Designing a minibinder against MraZ

The target is the transcriptional regulator MraZ from a Berkelbacteria bacterium, and the sequence used here may cover only one domain of the protein.

Target sequence: MFVGEYTHTIDPKGRLAVPYRMRAELADGAIVTRGMDGCLALYTKTEWAALASRVANLPLSDAKARRFARFFLAGAAEVEFDKQGRILIPAPLRSYAELGATIIVAGVYNRIELWSAARWAASTKDVKPEEDLEGLAI

Its binding site combines helices, strands and loops. Hydrophobic side chains such as Met36, Val55, Leu58, Phe68 and Phe72 lie among charged ones such as Asp37, Glu47, Arg54, Lys64 and Glu113. The binder is a helical protein of 94 residues.

Starting binder: SLEELKALRARRIDETLAKINKRLDENGLSEYKEIINVIAVILGFNLFASGKVTEAQRKRFLRIFRKQVKMGIPELSEKDVDLIVSLMKDILES

All structures and changes in binding described here are computed, and none is measured. Each mutant is made from the best binder so far, the incumbent, and is compared with it.

1. How would p.Ala10Asp change the interaction with the target? Prediction: it would strengthen it greatly. Ala10, in the binder's first helix, has no steady contact, whereas aspartate forms a salt bridge with target Arg54. The binder also shifts, bringing its Val41 against target Leu58 and its Phe45 against target Ala50 and Leu51, while giving up contacts with target Asn110 and Leu133. The charge pairing and the new packing probably both contribute. This mutant becomes the incumbent.

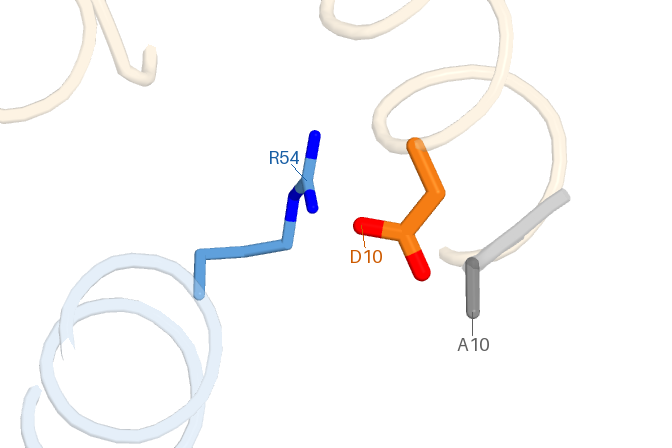
The p.Ala10Asp edit beside target Arg54, with the old side chain in gray, the new one in orange and the target in blue. The close-ups each come from a single predicted structure, whose polar contacts are dashed; the text goes by what most predictions agree on, which may be fewer bonds.

2. Does p.Lys6Phe/p.Ile35Val do anything to binding at all? Prediction: yes, it strengthens it. In the first helix, position 6 trades a glancing contact with target Thr46 for one with Glu47. In the second, the smaller Val35 rests against target Lys64 and Ala65, as isoleucine does. Elsewhere, binder Asn46 gains a hydrogen bond to target Tyr43 and packs against Arg111. This comparison cannot divide the credit between the edits, and both pass into the new incumbent.

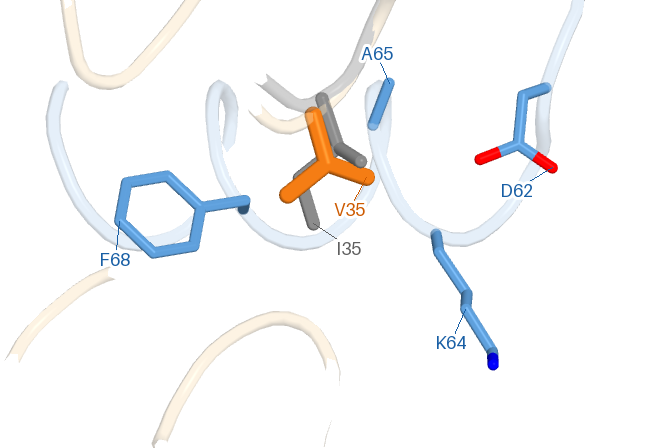
The p.Ile35Val edit with target Asp62, Lys64, Ala65 and Phe68.

3. What happens to affinity when p.Phe6Arg/p.Asp80Glu is introduced? Prediction: affinity holds about steady. Arginine turns a marginal contact with target Glu47 into a salt bridge, while position 80, in the fourth helix, has no steady contact either way. Why no gain? Binder Arg9 already pairs with that glutamate, so a second partner may add little. The incumbent stays.

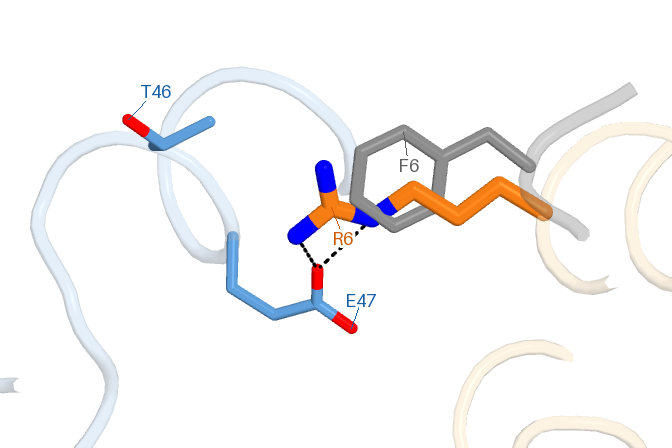
The p.Phe6Arg edit with target Thr46 and Glu47.

4. Is p.Gly72Leu positive, negative or null for affinity? Prediction: strongly negative, most likely. Gly72, in the binder's third helix, only grazes target Phe68, and leucine packs against that ring. But the binder moves, its Ile42 leaving target Val55 and its Phe45 leaving target Glu47 and Ala50. There seems to be too little room for leucine without disturbing the neighboring helix, and glycine is kept.

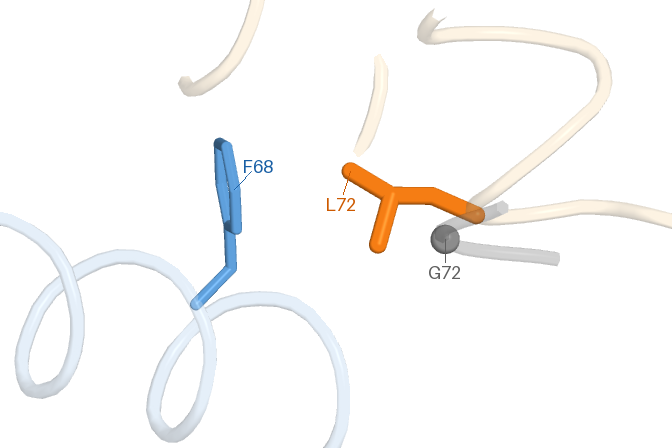
The p.Gly72Leu edit beside target Phe68.

5. How would p.Val35Ile/p.Lys52Thr change the interaction? Prediction: it would weaken it greatly. Isoleucine keeps the contacts with target Lys64 and Ala65 and also reaches Phe68. Loop position 52 has no steady contact before or after. The binder shifts, separating its Ile42 from target Val55 and its Phe45 from target Glu47. The interface edit is the natural suspect, though this pair cannot establish that. Neither edit is kept.

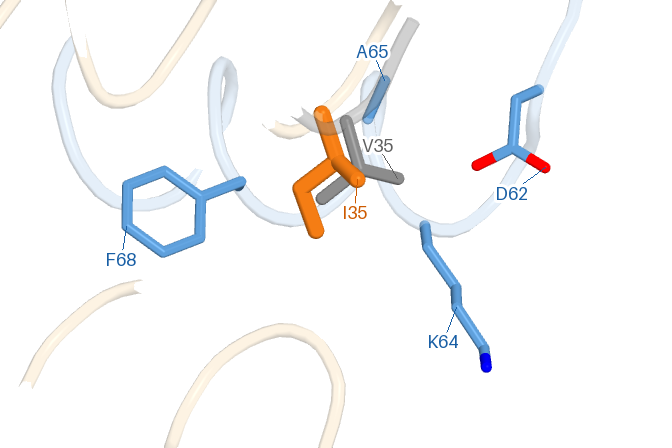
The p.Val35Ile edit with target Asp62, Lys64, Ala65 and Phe68.

6. Does p.Val35Ile/p.Glu93Asp do anything to binding? Prediction: yes, it weakens it considerably. Ile35 again adds contact with target Phe68, while position 93, near the binder's end, has no steady partner as either acid. The binder again moves off target Val55 and Glu47. A similar result with a different companion edit points toward isoleucine as the cause. The incumbent is unchanged.

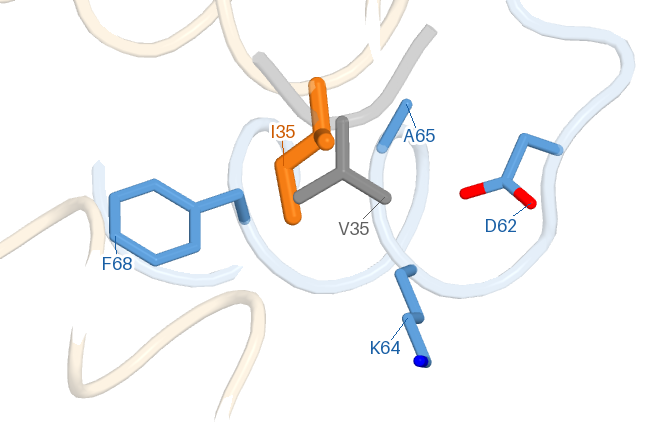
The p.Val35Ile edit amid target Asp62, Lys64, Ala65 and Phe68.

7. What happens to affinity with p.Val35Ile/p.Gly72Leu? Prediction: affinity falls steeply. Ile35 keeps target Ala65 but loses Lys64. Leu72 packs against target Phe68 and makes a backbone hydrogen bond with Lys64. As the binder shifts, its Ile39 loses target Phe68 and its Ile42 loses target Val55. Both edits add bulk near the same target helix, and neither appears to make room for the other. Both are dropped.

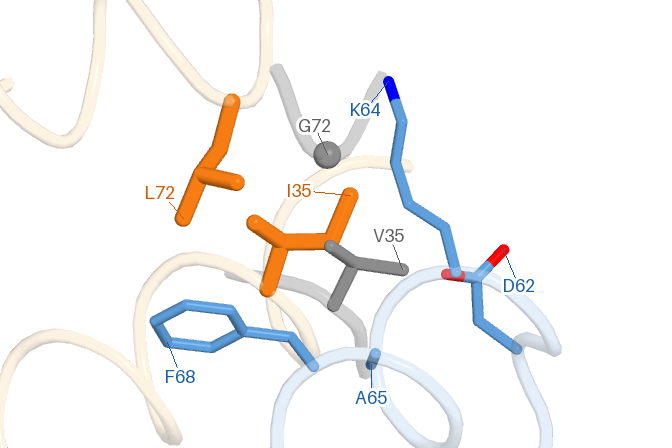
The p.Val35Ile/p.Gly72Leu edits with target Asp62, Lys64, Ala65 and Phe68.

8. Is p.Ala18Lys positive, negative or null for affinity? Prediction: negative, most likely. Neither residue at this first-helix position has a steady contact with the target. Binder Glu34 gains a contact with target Pro59, but the contacts do not explain the decline. Alanine stays.

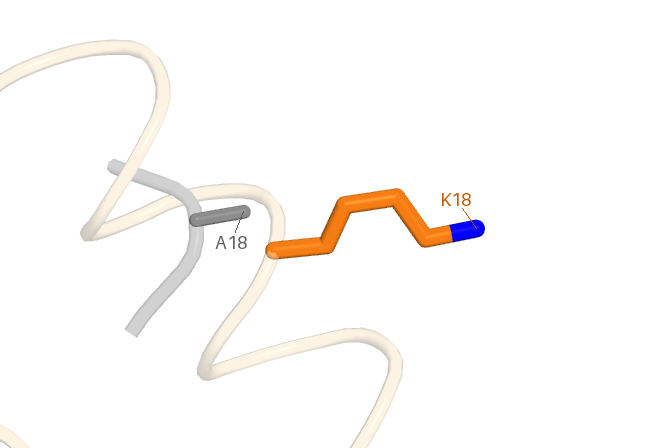
The p.Ala18Lys edit, with no target residue close enough to be drawn.

9. How would p.Val35Ile alone change the interaction? Prediction: it would weaken it greatly. Isoleucine touches target Lys64 and Ala65 just as valine does, yet the binder shifts. Its Asp10 loses the salt bridge to target Arg54, and its Ile42 loses target Val55. This isolates the edit: one extra methylene group is enough, probably because the fit here is tight. It also suggests that valine contributes to the gain in mutant 2. Val35 remains.

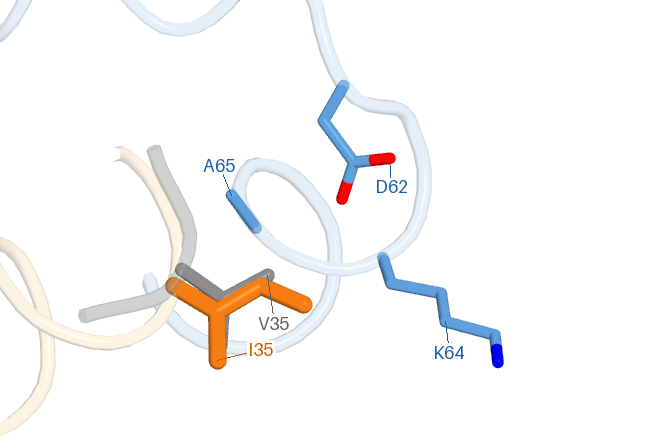
The p.Val35Ile edit with target Asp62, Lys64 and Ala65.

10. Does p.Ile64Ser/p.Arg66Met do anything to binding? Prediction: yes, it weakens it sharply. Both edits lie in the third helix. Binder Ile64 packs against target Met36 and Asp37, whereas serine offers just a hydrogen bond to Asp37. Position 66 has no steady contact in either form. The binder shifts and loses packing against target Val55 and Glu47. The missing hydrophobic side chain is a plausible cause, but the edits are not separated here, and neither is kept.

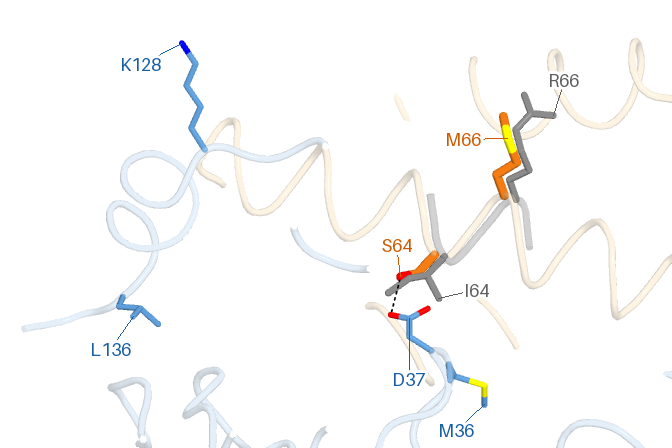
The p.Ile64Ser/p.Arg66Met edits with target Met36, Asp37, Lys128 and Leu136.

11. What happens to affinity when p.Val35Tyr is introduced? Prediction: affinity drops a long way. Tyrosine adds target Phe68 to the contacts with Lys64 and Ala65. In the shifted complex, however, binder Val38 loses that same phenylalanine, and binder Asp10 loses its bridge to target Arg54. Like isoleucine, tyrosine seems too large for this spot. The incumbent keeps valine.

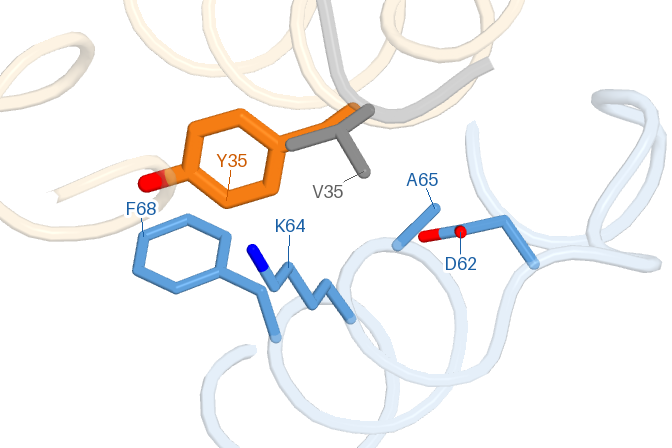
The p.Val35Tyr edit with target Asp62, Lys64, Ala65 and Phe68.

12. Is p.Asp14Asn positive, negative or null for affinity? Prediction: strongly negative, most likely. Binder Asp14, a helical turn from Asp10, also forms a salt bridge with target Arg54. Asparagine has nearly the same shape but no charge, and makes no steady contact. The binder shifts, losing packing through its Ile42 and Phe45. The charge itself therefore appears to matter, and aspartate is retained.

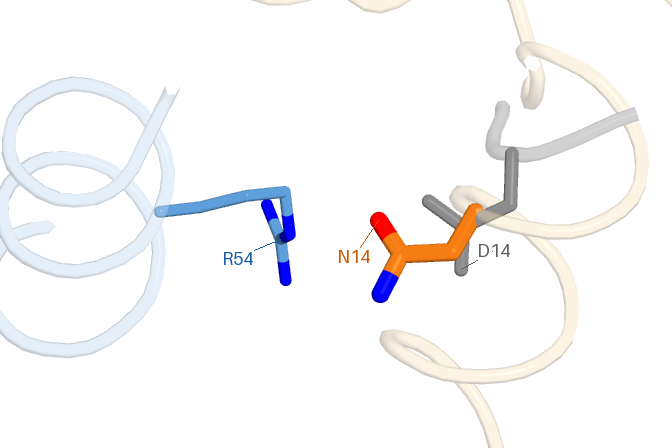
The p.Asp14Asn edit beside target Arg54.

13. How would p.Val41Met/p.Arg60Asn change the interaction? Prediction: it would weaken it substantially. In the second helix, methionine adds target Val55 to valine's contacts with Arg54 and Leu58. In the third, binder Arg60 bridges to target Asp37 and Glu113, despite the like charge of nearby target Arg111, while asparagine has no steady partner. The binder shifts, and its Asn46 loses the hydrogen bond to target Tyr43. Lost charge pairing, added bulk or both could be responsible. The incumbent stands.

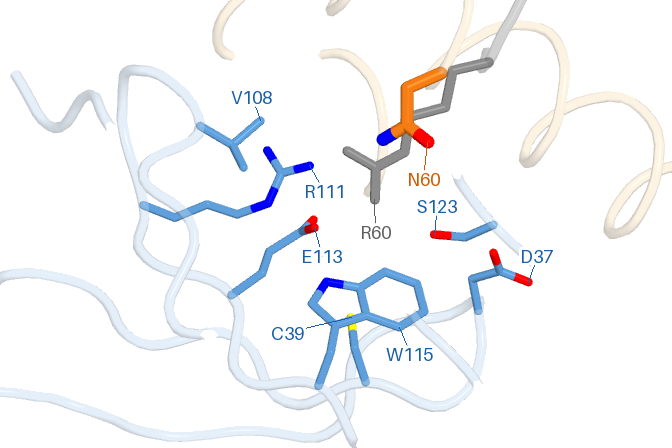
The p.Arg60Asn edit with nearby target residues, including Asp37, Arg111 and Glu113.

14. Does p.Asp10Pro/p.Glu34Gly do anything to binding? Prediction: yes, it weakens it greatly. Proline gives up the salt bridge to target Arg54. Binder Glu34 lies along the target loop from Leu60 to Asp62, hydrogen bonding to Ser61 and the loop backbone despite the like charge of Asp62. Glycine only brushes this region. Proline and glycine also tend to destabilize helices, so either edit could be costly. Neither is carried forward.

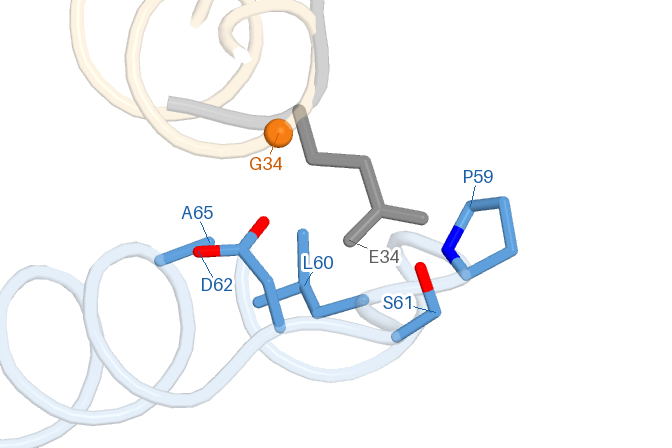
The p.Glu34Gly edit with target Pro59, Leu60, Ser61, Asp62 and Ala65.

15. What happens to affinity with p.Val41Trp? Prediction: affinity falls sharply. Tryptophan touches target Arg54 and Leu58, as valine does, but the binder moves. Its Val38 loses target Leu58, its Ile42 loses target Val55 and its Phe45 loses target Glu47. The large ring probably props the second helix away from the surface, which suggests that methionine's bulk could also matter in mutant 13. Val41 stays.

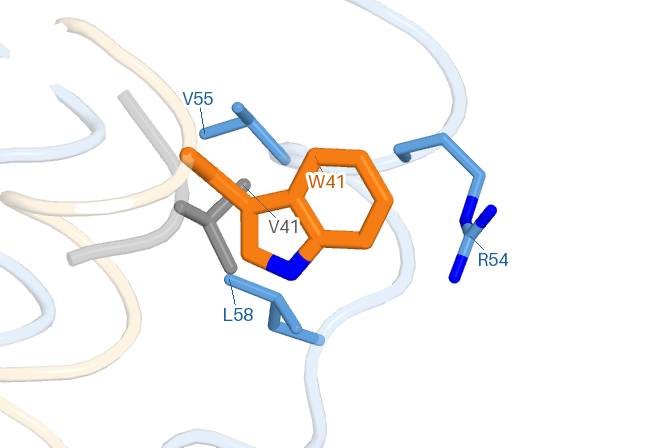
The p.Val41Trp edit with target Arg54, Val55 and Leu58.

16. Is p.Ile64Ser alone positive, negative or null for affinity? Prediction: strongly negative, most likely. Serine again replaces packing against target Met36 and Asp37 with a hydrogen bond to Asp37. The binder shifts, and its Asn46 loses target Tyr43 and Arg111. This edit is thus sufficient for a large loss without p.Arg66Met. A small polar group apparently cannot stand in for isoleucine's hydrophobic surface, and the incumbent remains.

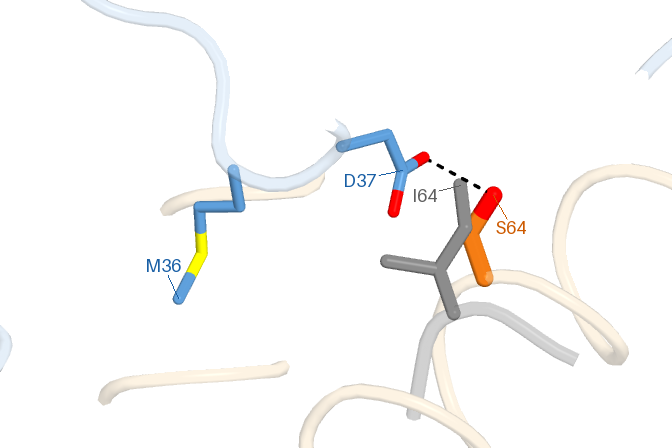
The p.Ile64Ser edit with target Met36 and Asp37.

17. How would p.Glu75Asp/p.Ser86Gln change the interaction? Prediction: it likely would not change it much. Binder Glu75, in a loop, forms a salt bridge with target Lys64 that the shorter aspartate does not maintain. Position 86, in the fourth helix, has no steady contact either way. The bridge seems dispensable, perhaps because a charge pair on a mobile loop contributes little. The edits are not adopted.

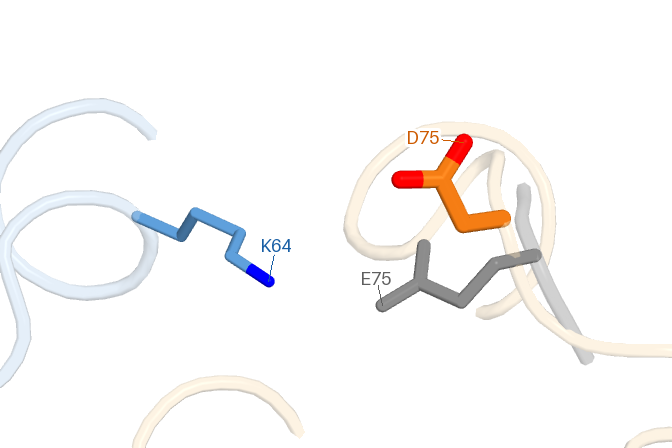
The p.Glu75Asp edit beside target Lys64.

18. Does p.Arg63Tyr do anything to binding? Prediction: yes, it weakens it greatly. Binder Arg63, in the third helix, forms a salt bridge with target Asp37. Tyrosine instead packs against target Asp126 and hydrogen bonds to it. The binder shifts, its Val41 leaving target Arg54 and its Ile42 leaving target Val55. The new partner apparently cannot make up for the lost charge pair and packing, so arginine is kept.

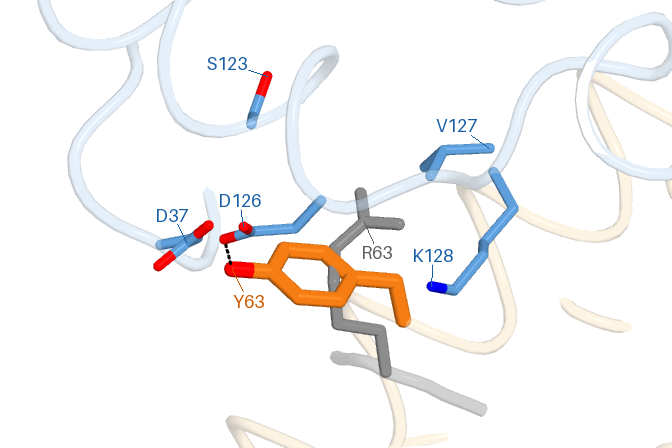
The p.Arg63Tyr edit with nearby target residues, including Asp37 and Asp126.

19. What happens to affinity when p.Leu2Ile is introduced? Prediction: affinity holds about steady. The edit exchanges similar hydrophobic side chains at the start of the first helix, and neither has a steady contact with the target. The incumbent stays.

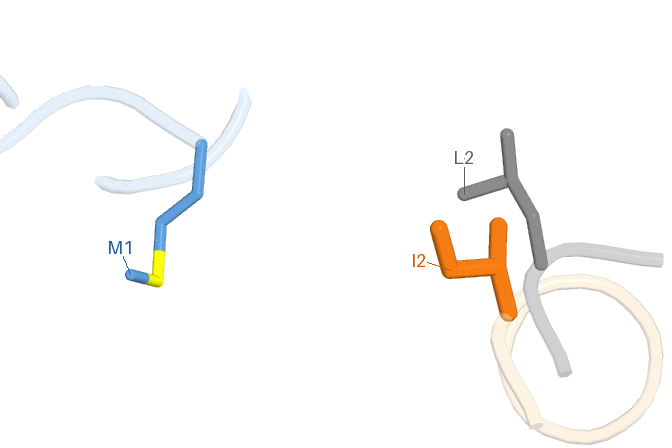
The p.Leu2Ile edit near target Met1.

The best design overall is mutant 2, which carries p.Lys6Phe/p.Ala10Asp/p.Ile35Val relative to the start. It is predicted to bind far better than the starting binder, and its interface is modelled with confidence.

Final binder: SLEELFALRDRRIDETLAKINKRLDENGLSEYKEVINVIAVILGFNLFASGKVTEAQRKRFLRIFRKQVKMGIPELSEKDVDLIVSLMKDILES

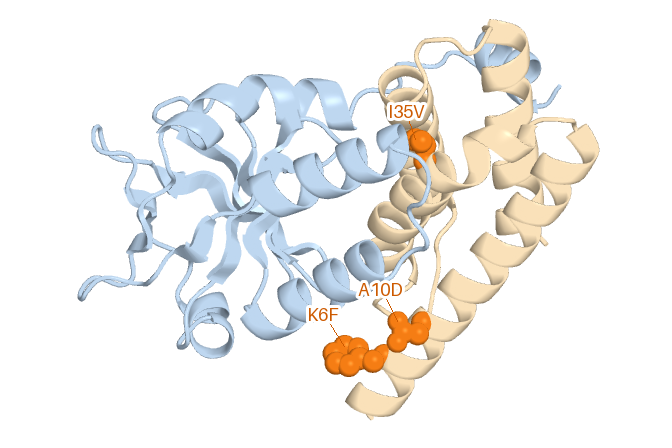
The final complex, with the target in pale blue, the binder in pale orange and the side chains that differ from the start as orange spheres.

So what does this target want from a binder? The predictions favor complementary charges around a closely fitted hydrophobic center. Target Arg54 calls for acidic side chains at binder positions 10 and 14. Target Asp37 calls for arginine at binder position 63, with hydrophobic Ile64 beside it covering target Met36. The models also support keeping binder Arg60 near target Asp37 and Glu113, and binder Glu34 on the target's Ser61 loop, although neither is tested alone.

In the center, the predictions favor small residues: valine at binder positions 35 and 41 and glycine at 72. These appear to let binder Ile42 and Phe45 settle against the target helix running from Glu47 to Val55. They argue against adding bulk at those tight positions, removing the charges at 14 or 63, or making 64 small and polar. A new contact is no gain if it unseats the rest of the interface, and salt bridges are unequal: adding one at binder position 6 or losing one at 75, each alongside a second edit, barely changes predicted affinity.